The target is a GntR family transcriptional regulator from Acidobacteriaceae, and the sequence used here may be just one domain of it. The binding site is a largely helical surface, flanked by loops, that mixes hydrophobic side chains with serines and acidic residues.

Target sequence: MTHSLNKRKETVAIDCTMDRESFVPLYLQIKSWLLSKIEAGQLSQGDVIPSETQFTSALRVSRGTVRQALFELRLEGYLVRKKGLGTFIGLSDSNMLRDSRC

The binder is a nanobody (VHH) that starts as: QVQLQQSGGGLVQAGGSLRLSCAASGRTSSIKTTGWFRQAPGKEREFVGGINLSDGSTTYADSVRGRFTISRDDAKATVYLQMNSLKPEDTAVYYCATSYLSVVGRIPGLYHIWGQGTQVTVSS

Backbone model:
């Protein structure tokens, strides 16, 4: 039964806290957290990521900070926004270890 | 702020060896990992190997395992990539990159400061 070929995992829980004492900007901390989930296999091609509201609520950061992180990840080819459906891990298959085009 | 200066590289025959250097300056105590990546013409940047600077553990891509070795000199804030048994397919621009995270990752986006790159050319 291959009905699951179209199935997406539930999005990951936001299980990090922002290190506000660090010199690393908050938007980079968010980028790095998401990329770490991809690296660990907890987010894969086609998975939906947490919404902007979920990030701002969980991390107590501005919407602008979240938007900057997600925008940069989209430009770098790690994320795709699908209008009305959310933001997803990019369209590259097993090449998530590369800086691939969307 | 951290700056990286790469050195080494050049032209070598297949079967030969080269050692690349990645010297960090500035706020070097903030560096937790150093990774090596390479990019051949027309291809995407790929992970070669990396070192966790807190415990010295190393990770390598399968294509270079057993041929490449990462080492370090903490006094000089320098990481080395020793490349042995070089093959024509190792021809690429090699980049070192550092991360403020203590995880050696294979995704380029996990690295925050990048070296300028150095060309390695392996002739058959």
């Amino acid at each position: 039964m291959t009905h699951s070929l179209n199935k997406r995992k539930e999005t990951v829980a936001i299980d990090c806290t922002m290190d506000r004492e660090s010199f690393v900007p908050l938007y980079l901390q968010i980028k790095s957290w998401l990329l770490s989930k991809i690296e660990a296999g907890q987010l894969s091609q086609g998975d939906v990521i947490p919404s902007e509201t979920q990030f701002t609520s969980a991390l107590r950061v501005s919407r602008g900070t979240v938007r900057q992180a997600l925008f940069e990840l989209r430009l770098e080819g790690y994320l795709v926004r699908k209008k009305g459906l959310g933001t997803f891990i990019g369209l590259s298959d097993s090449n998530m270890l590369r800086d691939s085009r969307c | 702020q951290v700056q990286l200066q790469q050195s080494g590289g050049g032209l070598v025959q297949a079967g030969g060896s080269l050692r690349l250097s990645c010297a960090a300056s500035g706020r070097t105590s903030s560096i937790k990992t150093t990774g090596w990546f390479r990019q051949a013409p027309g291809k995407e940047r790929e992970f070669v190997g990396g070192i966790n600077l807190s415990d010295g553990s190393t990770t390598y891509a399968d294509s270079v395992r057993g041929r490449f070795t990462i080492s370090r000199d903490d006094a000089k804030a320098t990481v080395y990539l020793q490349m042995n048994s070089l093959k024509p397919e190792d021809t690429a621009v090699y980049y070192c990159a550092t991360s403020y995270l203590s995880v050696v990752g294979r995704i380029p986006g996990l690295y925050h400061i990048w070296g300028q790159g150095t060309q390695v050319t392996v002739s058959s």

Nothing here has been tested at the bench, and all structures and effects on binding are computed. Residues are numbered sequentially along each chain, without an antibody numbering scheme.

At the start, binder Arg27 and Ser30 in CDR1 and Tyr100 in CDR3 gather around target Phe23. Further along CDR3, Leu101 and His112 meet target Ser32, while the stretch from Arg106 to Leu110 engages target Leu35, Ile38, Glu39, Tyr78 and Leu97. Each variant is made from the current lead, the best design so far, and all mutations are in the binder.

## Variant 1

What does Ser30Phe + Leu110Asn + His112Trp do to the starting design?

Predicted binding is greatly reduced. In the starting design, Ser30 rests against target Phe23, Leu110 lies on target Leu35 and Glu39, and His112 hydrogen-bonds to target Ser32. The variant cannot be placed reliably, so its contacts are unknown. A lost hydrophobic contact or the bulk of two new aromatic residues could be responsible.

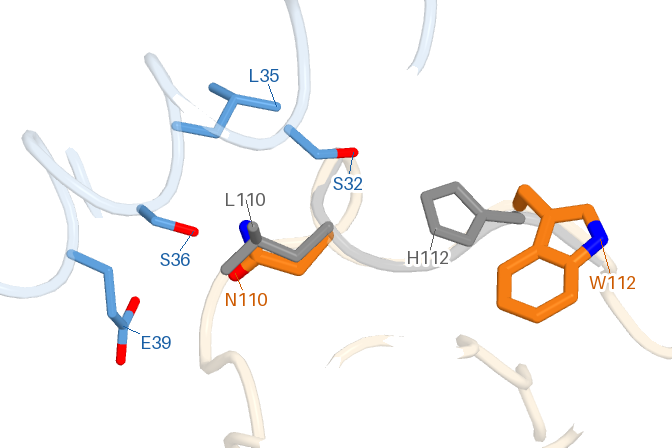
Leu110Asn and His112Trp on the earlier pose, with old side chains gray, new ones orange, and target Ser32, Leu35, Ser36 and Glu39 blue. Each close-up shows one of several predicted models, with close polar atoms joined by dashes; only those that persist from model to model count as bonds in the text.

## Variant 2

How does Ile107Leu + Pro108Gly + His112Asn compare with the starting design?

It outperforms it in silico and becomes the current lead. Like isoleucine, Leu107 nestles among target Ile38, Glu39, Tyr78 and Leu97, with its backbone hydrogen-bonded to Glu39. Position 108 still only grazes target Tyr78, and Asn112 gives up the bond to target Ser32. The pose shifts, and binder Arg106 gains a salt bridge to target Asp99. Glycine may let the loop settle differently, but no single mutation can be credited.

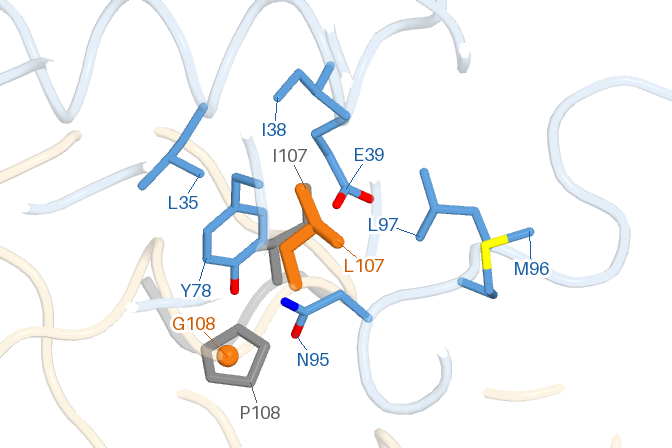
Ile107Leu and Pro108Gly beside target Ile38, Glu39, Tyr78 and Leu97.

## Variant 3

What follows from Gly105Leu + Arg106Asp?

The pair is computed to be highly unfavorable. In the current lead, Gly105 hardly meets target Glu39, whereas Arg106 forms salt bridges with both Glu39 and Asp99 of the target. No dependable pose emerges for the variant. An aspartate would plausibly be repelled by those two carboxylates, though the leucine may also contribute.

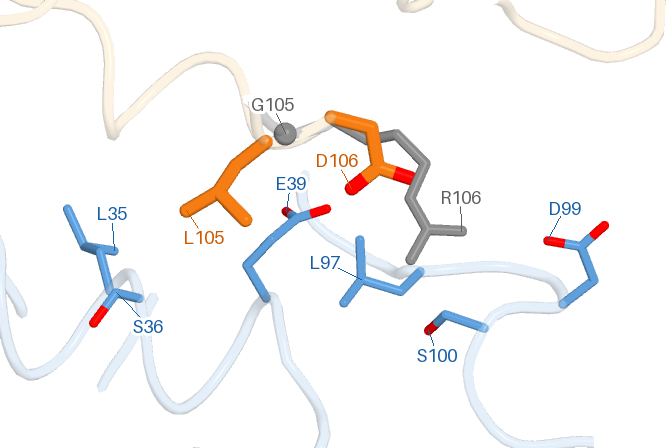
Arg106Asp and Gly105Leu overlaid on the earlier pose, near target Glu39, Leu97 and Asp99.

## Variant 4

How does Leu101Lys fare?

This variant is expected to be a weaker binder. Leucine sits against target Ser32, which lysine only brushes. Elsewhere, binder Arg106 loses its salt bridge to target Asp99, and binder Leu110 loses its packing against target Glu39, suggesting that the disturbance travels along CDR3.

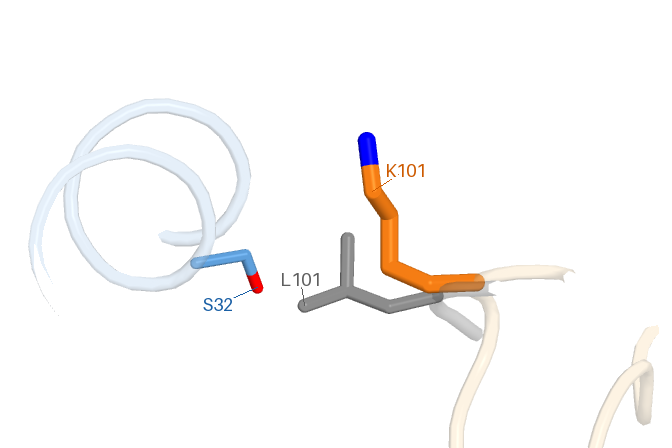
Leu101Lys next to target Ser32.

## Variant 5

What is the effect of Gly109Ser?

It underperforms by a wide margin in silico. The backbone of Gly109 hydrogen-bonds to target Tyr78, and with serine there the binder's placement becomes uncertain. The bond may depend on a close approach or a backbone conformation that glycine, having no side chain, adopts more easily.

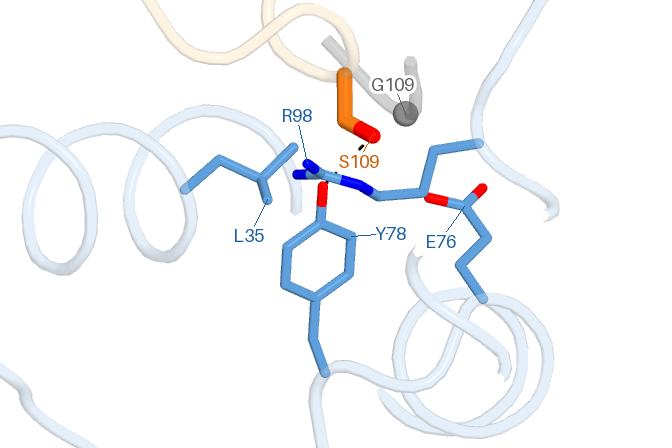
Gly109Ser with target Leu35, Glu76, Tyr78 and Arg98.

## Variant 6

Where does Gly105Leu + Leu110Ile stand against the current lead?

It is inferior by the score. Leu105 gains packing against target Leu35 and Glu39, while Ile110 keeps the contact with Leu35 but loses the one with Glu39. Binder Glu44 and Arg106 also gain packing, against target Asp93 and Glu39 respectively. The added contacts do not explain the decline, although a poorer fit of the beta-branched isoleucine might.

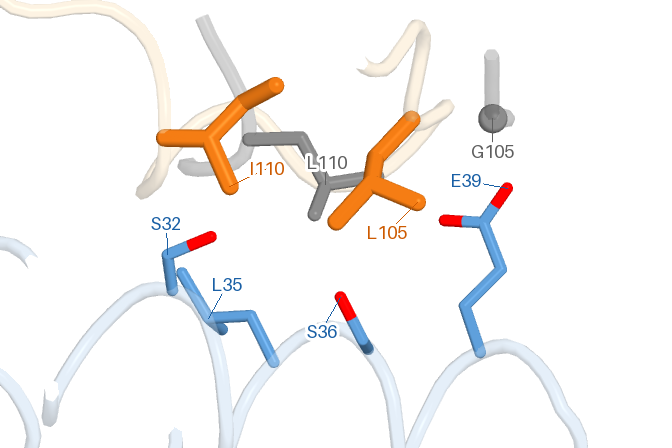
Leu110Ile and Gly105Leu alongside target Ser32, Leu35, Ser36 and Glu39.

## Variant 7

What happens with Gly105Ala alone?

Predicted binding is sharply reduced. Glycine makes only a glancing contact with target Glu39, yet the alanine variant has no trustworthy pose. Simple crowding is a doubtful explanation, since the larger leucine in variant 6 does yield a pose. Glycine may instead matter for the shape of the loop.

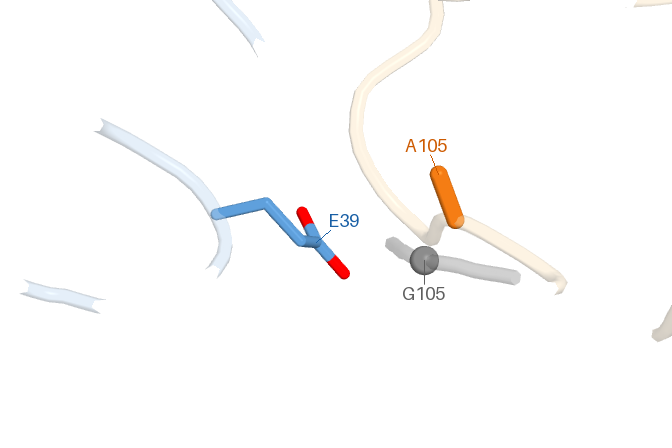
Gly105Ala near target Glu39.

## Variant 8

What does Leu101Thr bring?

Predicted binding is improved, and the mutation is carried forward. Threonine makes less contact with target Ser32 than leucine does, and binder Arg106 trades its salt bridge with target Asp99 for a hydrogen bond to that residue's backbone. Lysine also loosens the Ser32 contact, with the opposite outcome, so the local contacts do not account for the gain.

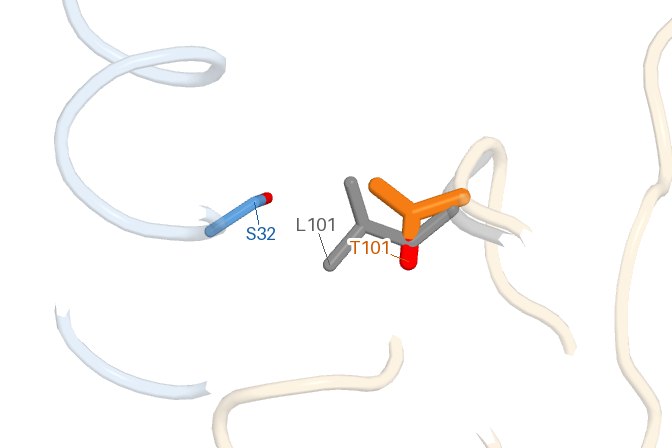
Leu101Thr beside target Ser32.

## Variant 9

How does the design respond to Thr59Trp + Thr101Asn?

The pair is computed to be favorable, making this the current lead. Position 59, in CDR2, has no consistent target contact before or after, and Asn101 skims target Ser32 much as threonine does. Binder Arg106 gains packing against target Glu39 and a hydrogen bond to its backbone. The benefit may therefore be indirect, and it cannot be assigned to either mutation.

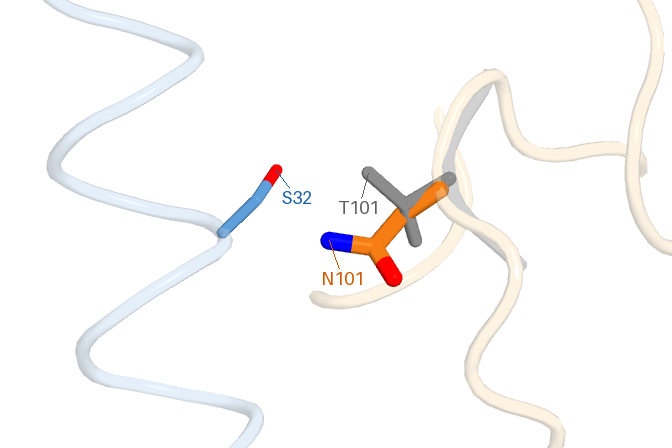
Thr101Asn beside target Ser32.

## Variant 10

What comes of Tyr100Phe + Arg106Gln?

Predicted binding is essentially unchanged, and the current lead stays. Phe100 covers target Phe23 and Val24 as tyrosine does, so that packing appears not to need the hydroxyl. Gln106 loses the salt bridge to target Glu39, but keeps its own backbone bond to that residue and its contact with target Leu97. It also hydrogen-bonds to the backbone of target Arg98 and Asp99. Binder Trp59 now meets target Ser100 and Arg101, and the backbone of binder Val104 bonds to that arginine. These gains may offset the lost charge pair.

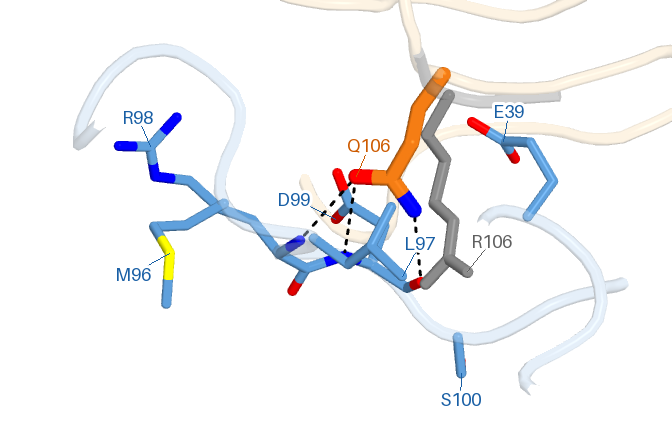
Arg106Gln among target Glu39, Leu97, Arg98, Asp99 and Ser100.

## Variant 11

How does Asn101Phe compare with the current lead?

It is expected to be a stronger binder and takes its place. Where asparagine scarcely reaches target Ser32, the phenyl ring lies against target Val24, Leu28, Gln29 and Ser32. Covering this partly hydrophobic patch probably outweighs the packing that binder Arg106 loses against target Glu39.

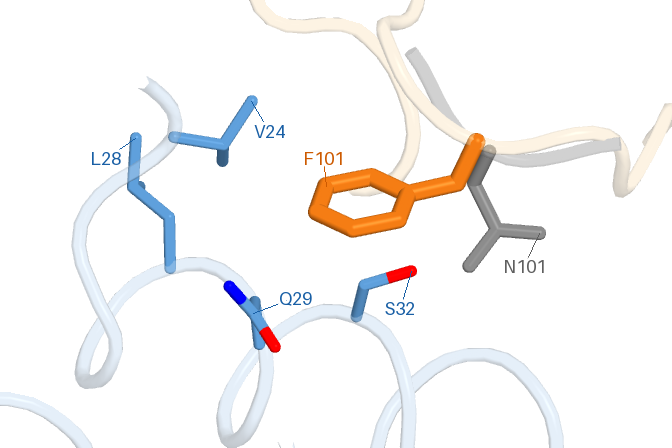
Asn101Phe with target Val24, Leu28, Gln29 and Ser32.

## Variant 12

What does Leu107Ile, a return to the starting residue, do?

The variant is far inferior by the score. Both isomers contact target Ile38, Glu39, Tyr78 and Leu97 and make the backbone bond to Glu39. With isoleucine, however, the pose shifts, binder Arg106 loses its salt bridge to target Glu39, and framework Glu44 comes away from target Ser94. Branching next to the backbone may seat the loop differently. This suggests that leucine contributes to the gain in variant 2, though the surrounding sequence differs.

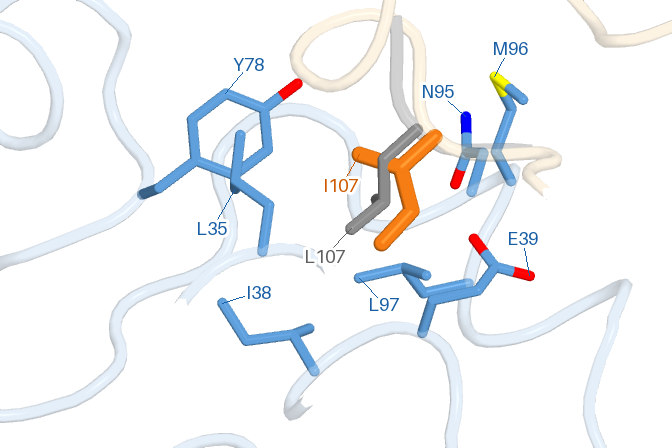
Leu107Ile amid target Ile38, Glu39, Tyr78 and Leu97.

## Variant 13

What is the result of Gly105Leu + Leu107Asp?

A much weaker binder is expected. Leu107 normally occupies the largely hydrophobic cluster beside target Glu39, and the variant has no convincing pose. Burying a carboxylate next to another acid would probably be costly, but the loss of Gly105 is also a suspect.

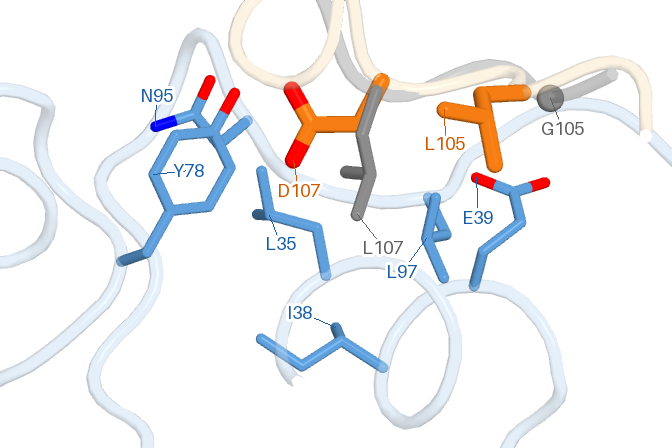
Leu107Asp and Gly105Leu superimposed on the earlier pose, with target Ile38, Glu39, Tyr78 and Leu97.

## Variant 14

How does Trp59Phe turn out?

It performs about the same in silico, so tryptophan is retained. Trp59 has only a marginal contact with target Cys102, and phenylalanine has no lasting contact at all. Swapping rings at this edge of the interface seems to matter little.

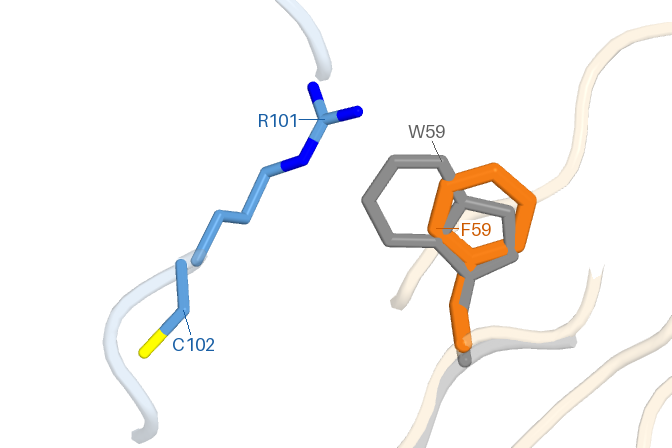
Trp59Phe with target Arg101 and Cys102.

## Variant 15

What about Val104Ile?

The mutation is computed to be roughly neutral and is not kept. Valine has no regular contact with the target, and isoleucine just reaches target Glu39. Binder Trp59 gains packing against target Arg101, as does binder Arg106 against target Glu39, without a clear predicted benefit.

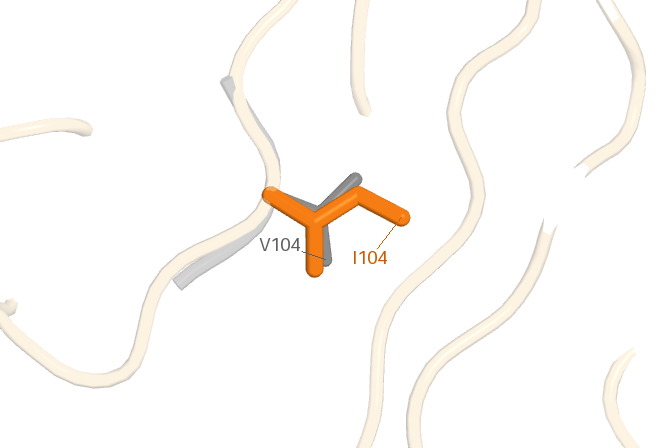
Val104Ile, with no target residue near enough to be drawn.

## Variant 16

How does Gly105Lys + Leu107Met + Gly108Ile perform?

It underperforms severely in silico. In the current lead, the two glycines lightly touch target Glu39 and Tyr78, while Leu107 sits in its hydrophobic cluster. The variant's pose is too uncertain to show what replaces these contacts. Two bulky residues in place of glycines could distort the loop, and methionine's own effect cannot be separated out.

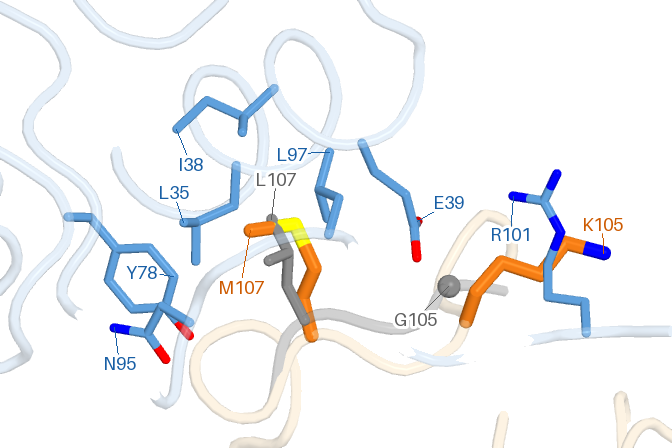
Leu107Met and Gly105Lys near target Ile38, Glu39, Tyr78 and Leu97.

## The resulting design

Which design comes out on top?

Variant 11 does, with predicted binding greatly improved over the start and a confidently modelled interface. Relative to the starting design, it carries Thr59Trp + Leu101Phe + Ile107Leu + Pro108Gly + His112Asn.

Its sequence is: QVQLQQSGGGLVQAGGSLRLSCAASGRTSSIKTTGWFRQAPGKEREFVGGINLSDGSTWYADSVRGRFTISRDDAKATVYLQMNSLKPEDTAVYYCATSYFSVVGRLGGLYNIWGQGTQVTVSS

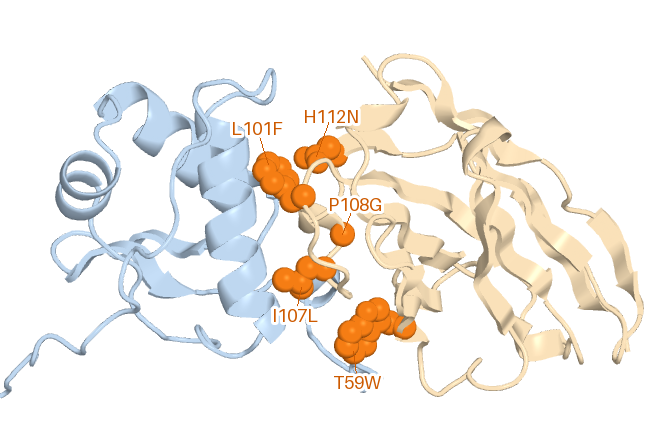
The whole final complex, with the target pale blue, the binder pale orange, and side chains that differ from the start as orange spheres.

What does this target want from a binder?

The predictions favor a CDR3 that covers two patches. At one, binder Leu107 sits among target Ile38, Glu39, Tyr78 and Leu97, and is strongly preferred to isoleucine, with binder Leu110 nearby on target Leu35 and Glu39. At the other, binder Phe101 spans target Val24, Leu28, Gln29 and Ser32, while an aromatic ring at binder position 100 joins Arg27 and Ser30 around target Phe23.

The favored designs also keep backbone hydrogen bonds from binder positions 106 and 107 to target Glu39, and from Gly109 to target Tyr78. Arginine at 106 suits its acidic surroundings, although glutamine does about as well when paired with Tyr100Phe. Conservative changes at binder positions 59 and 104 make little difference.

The predictions argue against replacing binder Gly105 or Gly109, even with small residues, and against lysine at 101. Aspartate at 106 or 107 and substitutions of Leu110 also look unfavorable, though that evidence comes only from combined mutations.